# Minibinder substitutions against an ANTAR domain-containing protein from Chloroflexota

Target sequence: MLGAHEQRSEVARLLSQISSEYEAAQRGLVGLSYGMSQHDFITARMENMGQLHTELQSIVGDVAIAMIADRLNTIHS

Starting binder: SEAEDVALLGEISALLLERNGKVLGAQRRLGEDPESVNVEEVLRELREFYEQMMAAAARIEDPALREMMRRIIDNAYELFTDSFKVIAAQ

Folding the sequences together gives this model.
Amino acid sequence: MLGAHEQRSEVARLLSQISSEYEAAQRGLVGLSYGMSQHDFITARMENMGQLHTELQSIVGDVAIAMIADRLNTIHS
Amino acid sequence: SEAEDVALLGEISALLLERNGKVLGAQRRLGEDPESVNVEEVLRELREFYEQMMAAAARIEDPALREMMRRIIDNAYELFTDSFKVIAAQ
């Protein structure tokens, strides 16, 4: 398990990626001119977003565990 | 606290994931049986989830993290709303 600082860096990277993917999806939606391709495009983008949110939940869980471990170590002092 | 901010990230992410699935389901129903989908109700539920997510984001203490999450929530709400409306108009 990475340290809490490195895991927070991964959280920041993933949040930036999520924001960029939402923005790209919106730009792609505006550029589409055909209904059937709009549906397939939207479905693929929303499935991708779901996967990214699942990854974020996993990393957030790892950060929480690291913070609990750090707190238990400092209680001893 | 940092721990509280991390918990809020998890809460917001879970709400976004849940809503993502519900919007996909509604979009599929529109394609299969558009008369079975109450468009105004879906849009109202999206607004309610937006407000819920923004309330959670407002509790984030780190200002950079708070603003990043607000931007993500805005972008997600806009995408869910616009994409649903595009499909509903077909």

All structures and effects on binding were computed with a model, and none was measured.

## The two contact helices

The first candidate combined L79T and D82F in the binder's third helix, and the modelled interface deteriorated. Leu79 had rested against target Tyr22 and Ala25, while Asp82 had hydrogen-bonded to target Gln26. The altered binder could not be placed reliably, leaving either substitution as a possible cause. The starting design remained the template, the running best on which each candidate was built.

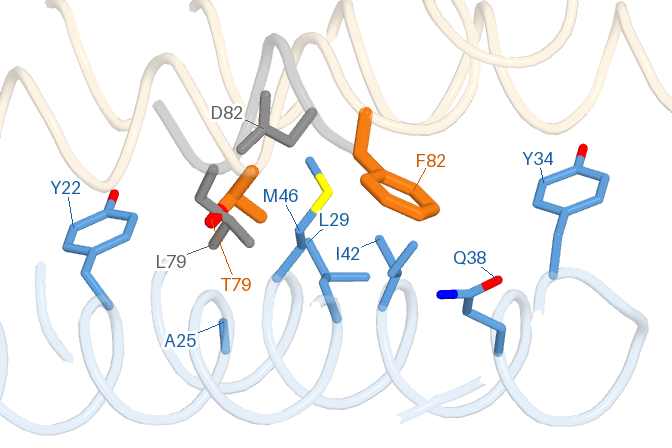
L79T and D82F near target Tyr22, Ala25 and Leu29, with old side chains in gray, new ones in orange and target residues in blue. In every panel, a dashed line is a polar contact in that particular model; the text follows the consensus of the predictions, so the two can differ.

V6E, in the first helix, was predicted to bind far more tightly. Val6 had touched target Val60, Val63 and Met67, whereas Glu6 kept only Val63 and the binder shifted. Binder Glu2 lost its salt bridge to target Arg8, but binder Leu9, Leu24 and Gln27 gained contacts with target Ile65, Glu47 and His39, respectively. A charged side chain may have disfavored the old hydrophobic site and allowed a better overall fit. This candidate became the template.

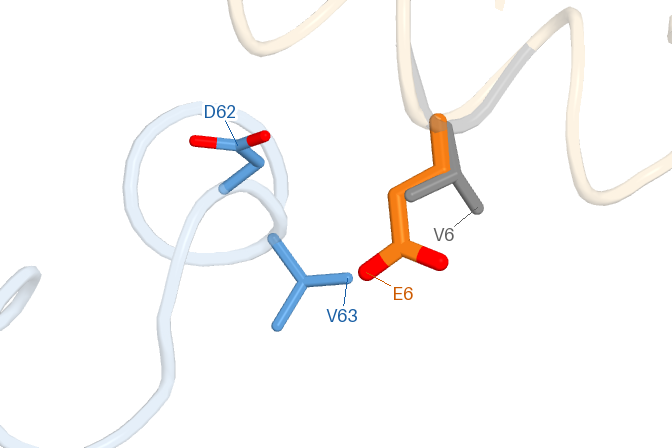
V6E beside target Asp62 and Val63, with the old binder laid onto the new pose.

## Around target Met46 and Glu47

With L24M, predicted affinity was much lower. Methionine touched target Met46 and Glu47 just as leucine had, although binder Gln27 lost its contact with Met46. These contacts did not explain so large an effect, but leucine's compact, branched shape may have fitted better.

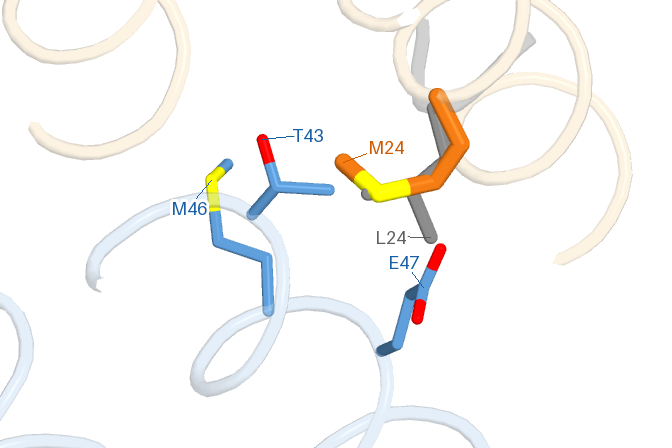
L24M with target Thr43, Met46 and Glu47.

L24E together with Q90M was predicted to destabilize the complex greatly, and no dependable binding arrangement emerged. The first substitution put an acid where leucine had met target Met46 and the acidic Glu47. The second removed the terminal glutamine that hydrogen-bonded to target Gln38. Either could have been costly.

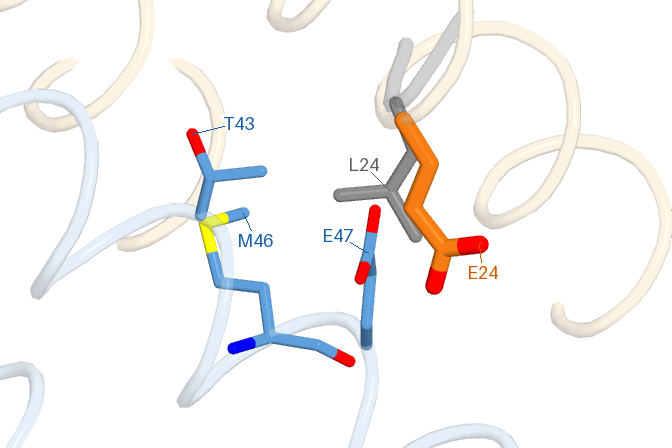
L24E with target Thr43, Met46 and Glu47.

Predicted binding was also far weaker for Q27V with Q90S. Binder Gln27 had made a backbone hydrogen bond with target His39, hydrogen-bonded to Thr43 and touched Met46. Valine leaned against His39 and Thr43 without either bond, and the short Ser90 had no consistent partner. The loss of polar contacts at both sites was a plausible cause.

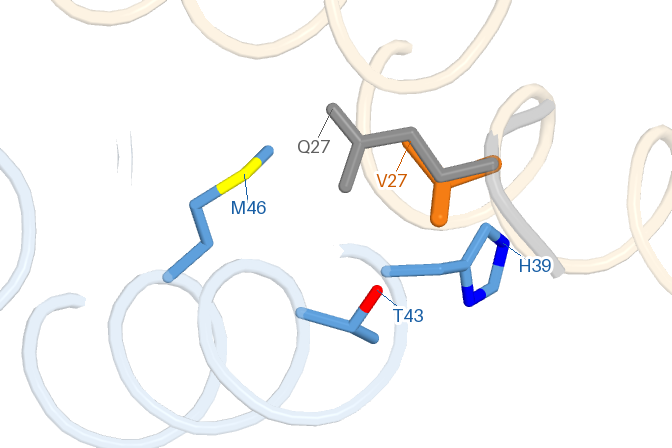
Q27V with target His39, Thr43 and Met46.

## The flanks of the binding face

M68R left the modelled interface essentially unchanged and was not retained. Met68, in the third helix, had lain across target Ala66, Ala69 and Asp70. Arginine formed a salt bridge with Asp70 but left both alanines, so a gain in charge pairing may have offset lost nonpolar contact.

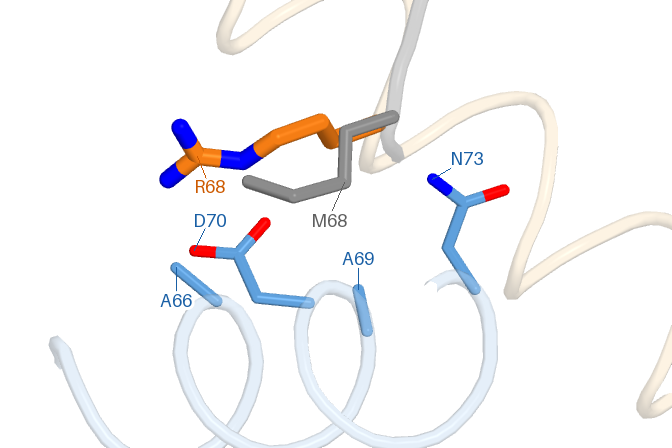
M68R with target Ala66, Ala69, Asp70 and Asn73.

For L79I with F80A, predicted affinity stayed about level, and the template was kept. Ile79 retained target Tyr22 but lost Ala25, and Ala80 only grazed target Met46, which the phenyl ring had contacted. Large side chains can bury more surface, yet the ring at position 80 appeared dispensable here.

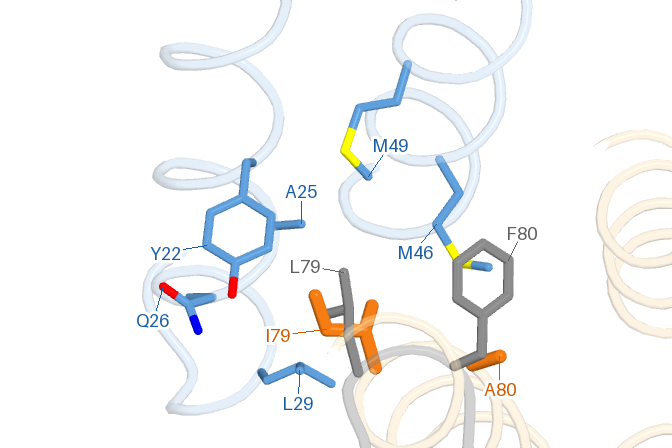
L79I and F80A with target Tyr22, Ala25 and Met46.

E6N with R28Y likewise made little difference to predicted binding and was set aside. Asn6 only brushed target Asp62 and Val63, loosening the contact Glu6 had with Val63. Tyr28 replaced the arginine's salt bridge to target Glu47 with a hydrogen bond and also touched Thr43. Neither original charge seemed essential in this combination.

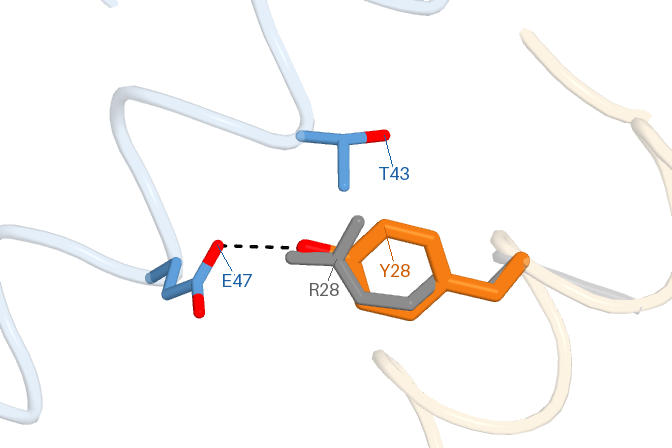
R28Y with target Thr43 and Glu47.

The candidate bearing E6F and L9E was predicted to bind much more weakly. Phe6 met target Asp62 instead of Val63. Leu9 had sat against target Ile65, whereas Glu9 made only glancing contacts there and with Asp62, Val63 and Ala66. An acid probably suited this largely nonpolar patch poorly, though the phenylalanine may have contributed.

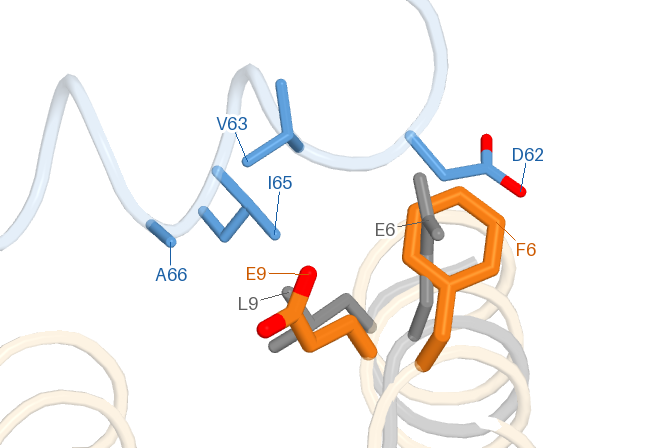
L9E and E6F with target Asp62, Val63, Ile65 and Ala66.

When L65M was paired with I87F, the modelled interface deteriorated sharply. Binder Leu65 had scarcely reached target Ala66, and methionine found no lasting contact. Ile87 had touched target His39 and Ile42, but phenylalanine kept only His39, and binder Gln27 lost its bond to target Thr43. The ring may have fitted poorly, although its effect was not isolated.

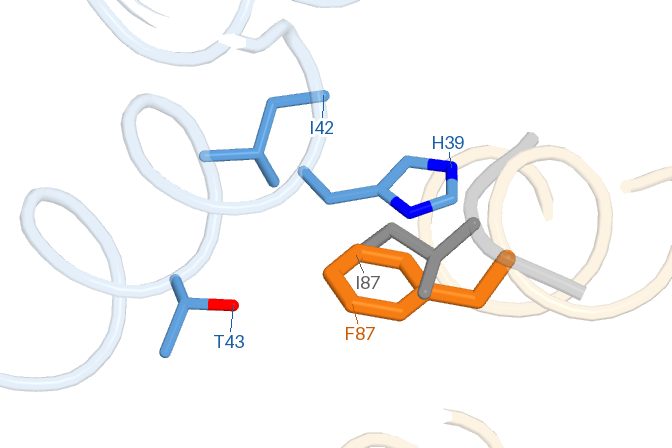
I87F with target His39, Ile42 and Thr43.

## The central surface and helix ends

Q27L with F80Y was predicted to stabilize the complex. Leu27 kept the backbone hydrogen bond with target His39 while giving up the Thr43 bond and Met46 contact. Tyr80 touched target Met49 as well as Met46, and binder Leu17 and Leu79 gained target His53 and Gln26, respectively. Broader packing may have outweighed the lost bond. Both substitutions entered the template.

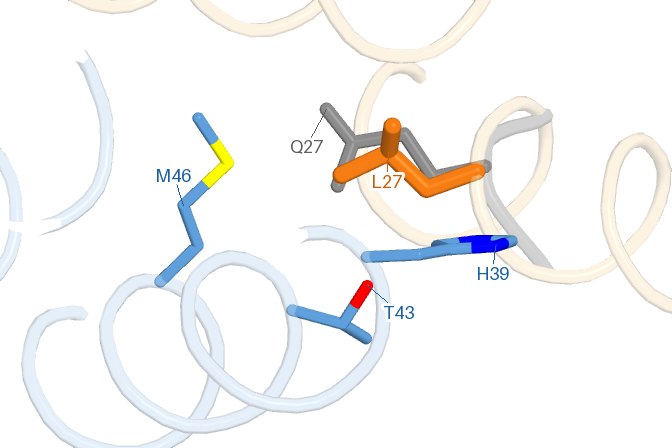
Q27L with target His39, Thr43 and Met46.

Predicted affinity was far lower after L9N and Q90W, and the binder's placement became uncertain. Leu9 had supplied a nonpolar partner for target Ile65, and Gln90 a hydrogen bond to target Gln38. Small, polar asparagine and bulky tryptophan were unlikely substitutes for those respective roles.

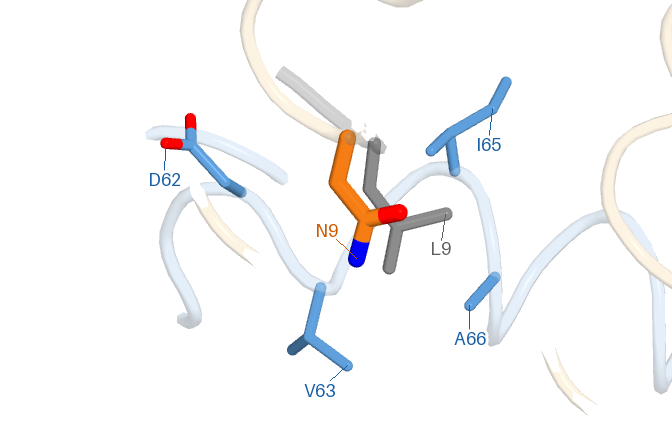
L9N with target Asp62, Val63, Ile65 and Ala66.

E6R combined with R28Y gave much weaker predicted binding. Arg6 added target Met67 to the Val63 contact but lay near the like-charged target Arg8. Tyr28 again traded the salt bridge to target Glu47 for a hydrogen bond. The binder shifted, restoring its Glu2 salt bridge to Arg8 and pulling its Leu9 off target Ile65. Since R28Y had been tolerated alongside E6N, albeit on an earlier template, Arg6 was the likelier cause.

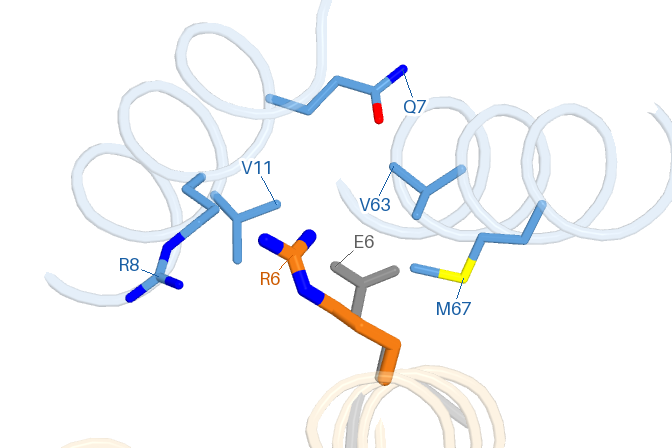
E6R near target Arg8, Val63 and Met67, with the old binder laid onto the new pose.

L30W with I87V was predicted to bind more weakly. Tryptophan, like the leucine before it, only skimmed target His39. The shorter Val87 kept His39 but lost target Ile42, as Phe87 had, suggesting that isoleucine's shape mattered, though neither replacement was tested alone.

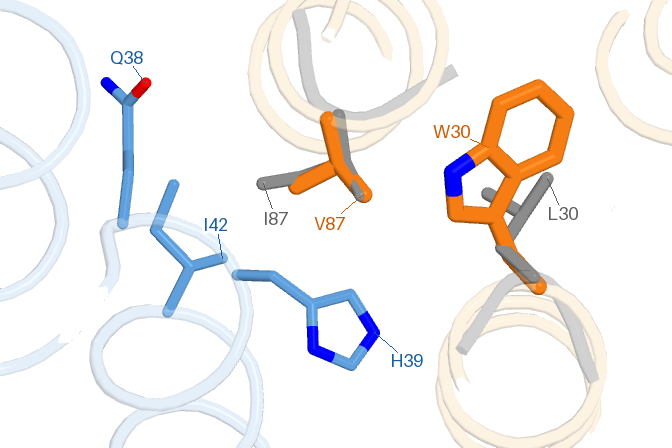
I87V and L30W with target Gln38, His39 and Ile42.

The modelled interface deteriorated with E6Y and D82A. Tyr6 spread beyond target Val63 to Val11, Val60 and Met67, while Ala82 nearly lost the aspartate's contact with target Leu29. The binder shifted, its Leu9 leaving target Ile65 and its Met68 leaving target Ala66 and Ala69. Extra packing at position 6 may have drawn it toward a less favorable arrangement resembling the starting one.

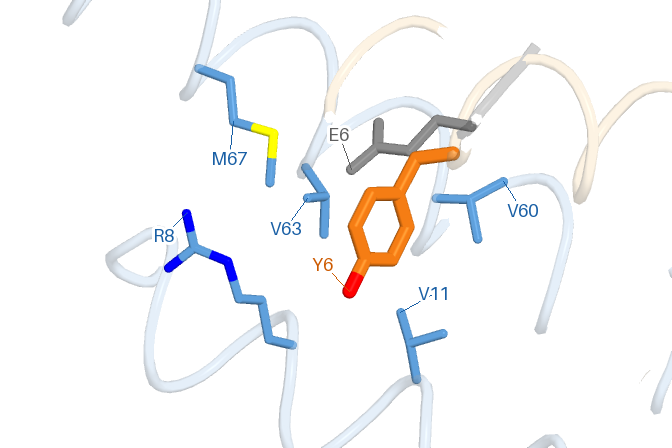
E6Y near target Val11, Val60, Val63 and Met67, with the old binder laid onto the new pose.

## Target Ile65, His53 and neighboring residues

L17Q with M69K was predicted to destabilize the complex severely, and the model could not settle on a placement. Binder Leu17 had contacted target His53, and binder Met69 had covered target Ile65 and Ala66. Making both sites polar probably removed useful hydrophobic packing.

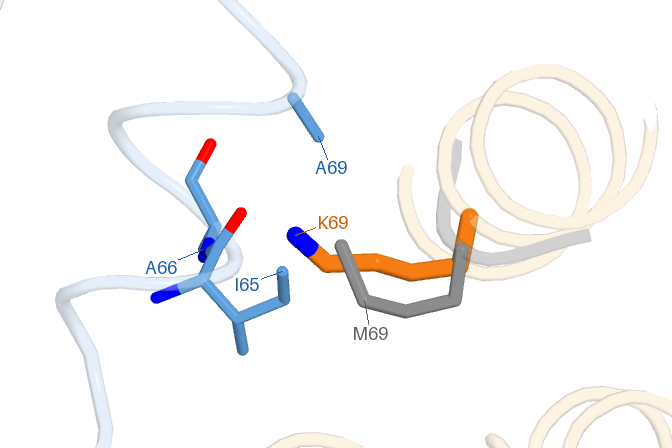
M69K with target Ile65, Ala66 and Ala69.

For I72H with Y80H, predicted binding was stronger. Binder Ile72 had touched target Ile68 and Ala69, whereas histidine kept Ala69 and reached Tyr22 and Ile65, perhaps because its flat ring fitted between them. His80 retained target Met46 but released Met49, which binder Leu79 picked up. Binder Ile12 also gained target Ile65. The pair was carried forward, with the individual contributions unresolved.

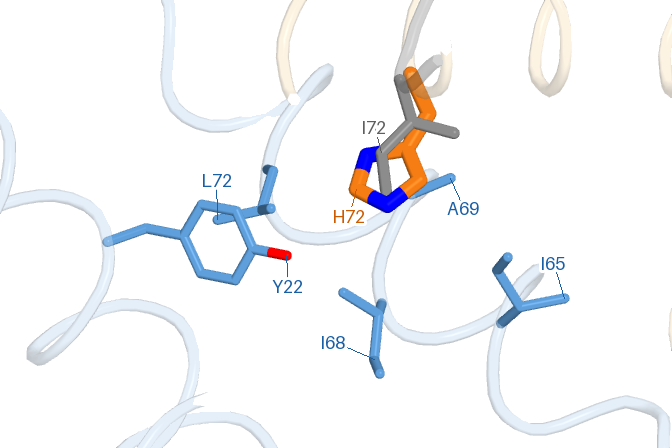
I72H with target Tyr22, Ile65, Ile68 and Ala69.

L27T with S83M had no clear effect on predicted affinity and was not adopted. Thr27 preserved the backbone bond with target His39 and added Met46. Met83 pressed against target Leu29, Ile42 and Met46, which serine had hardly reached. However, binder His80 lost Met46 and binder Leu79 lost target Met49, so packing may simply have been redistributed.

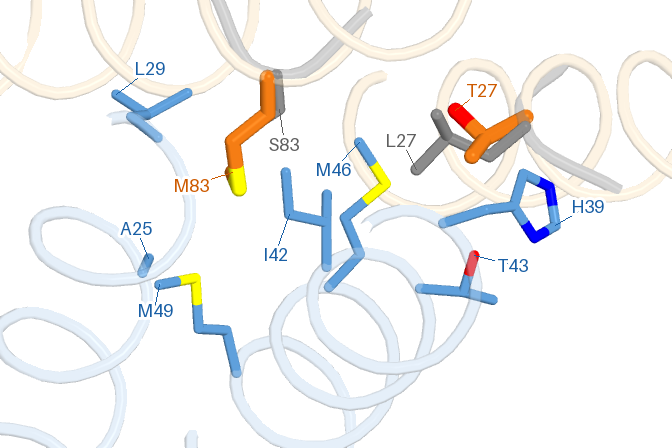
S83M and L27T with target Leu29, His39, Ile42 and Met46.

L17E with Q90H was predicted to bind far more weakly. Leu17 had lain against target Gly50 and His53, but glutamate held no stable contact. His90 only grazed target Gln38, without the glutamine's hydrogen bond. Both losses could have contributed.

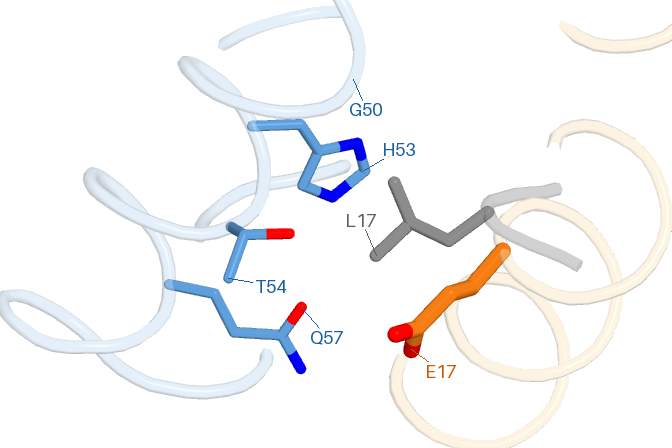
L17E with target Gly50, His53, Thr54 and Gln57.

## The complete interface

The best design was the I72H and Y80H candidate, which differed from the start by V6E, Q27L, I72H and F80H. It had a confidently modelled interface and much higher predicted affinity than the starting binder.

Final binder: SEAEDEALLGEISALLLERNGKVLGALRRLGEDPESVNVEEVLRELREFYEQMMAAAARIEDPALREMMRRHIDNAYELHTDSFKVIAAQ

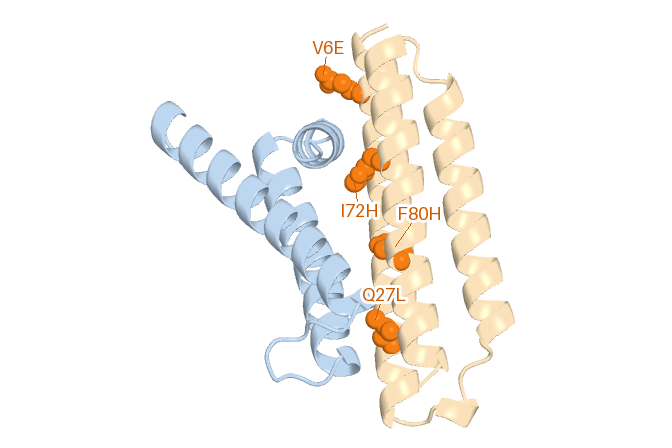
The final complex, with the target in pale blue, the binder in pale orange and side chains that differ from the start as orange spheres.

The predictions favored nonpolar contacts along both binder helices: Leu9 and Met69 against target Ile65, Leu17 against target Gly50 and His53, Leu24 against target Met46 and Glu47, Leu79 against target Tyr22, and Ile87 against target His39 and Ile42. They also favored Gln90 for its hydrogen bond to target Gln38, Leu27 with its backbone bond to target His39, and histidines at binder positions 72 and 80. Most of these preferences came from paired substitutions and remained tentative.

The clearest single-residue preferences were glutamate over valine at binder position 6 and leucine over methionine at 24. The predictions argued against aromatic or positive side chains at position 6, polar ones at 9, 17 and 69, and replacing Ile87 or Gln90. Adding a salt bridge at position 68 or bulk at 83 brought no clear predicted gain.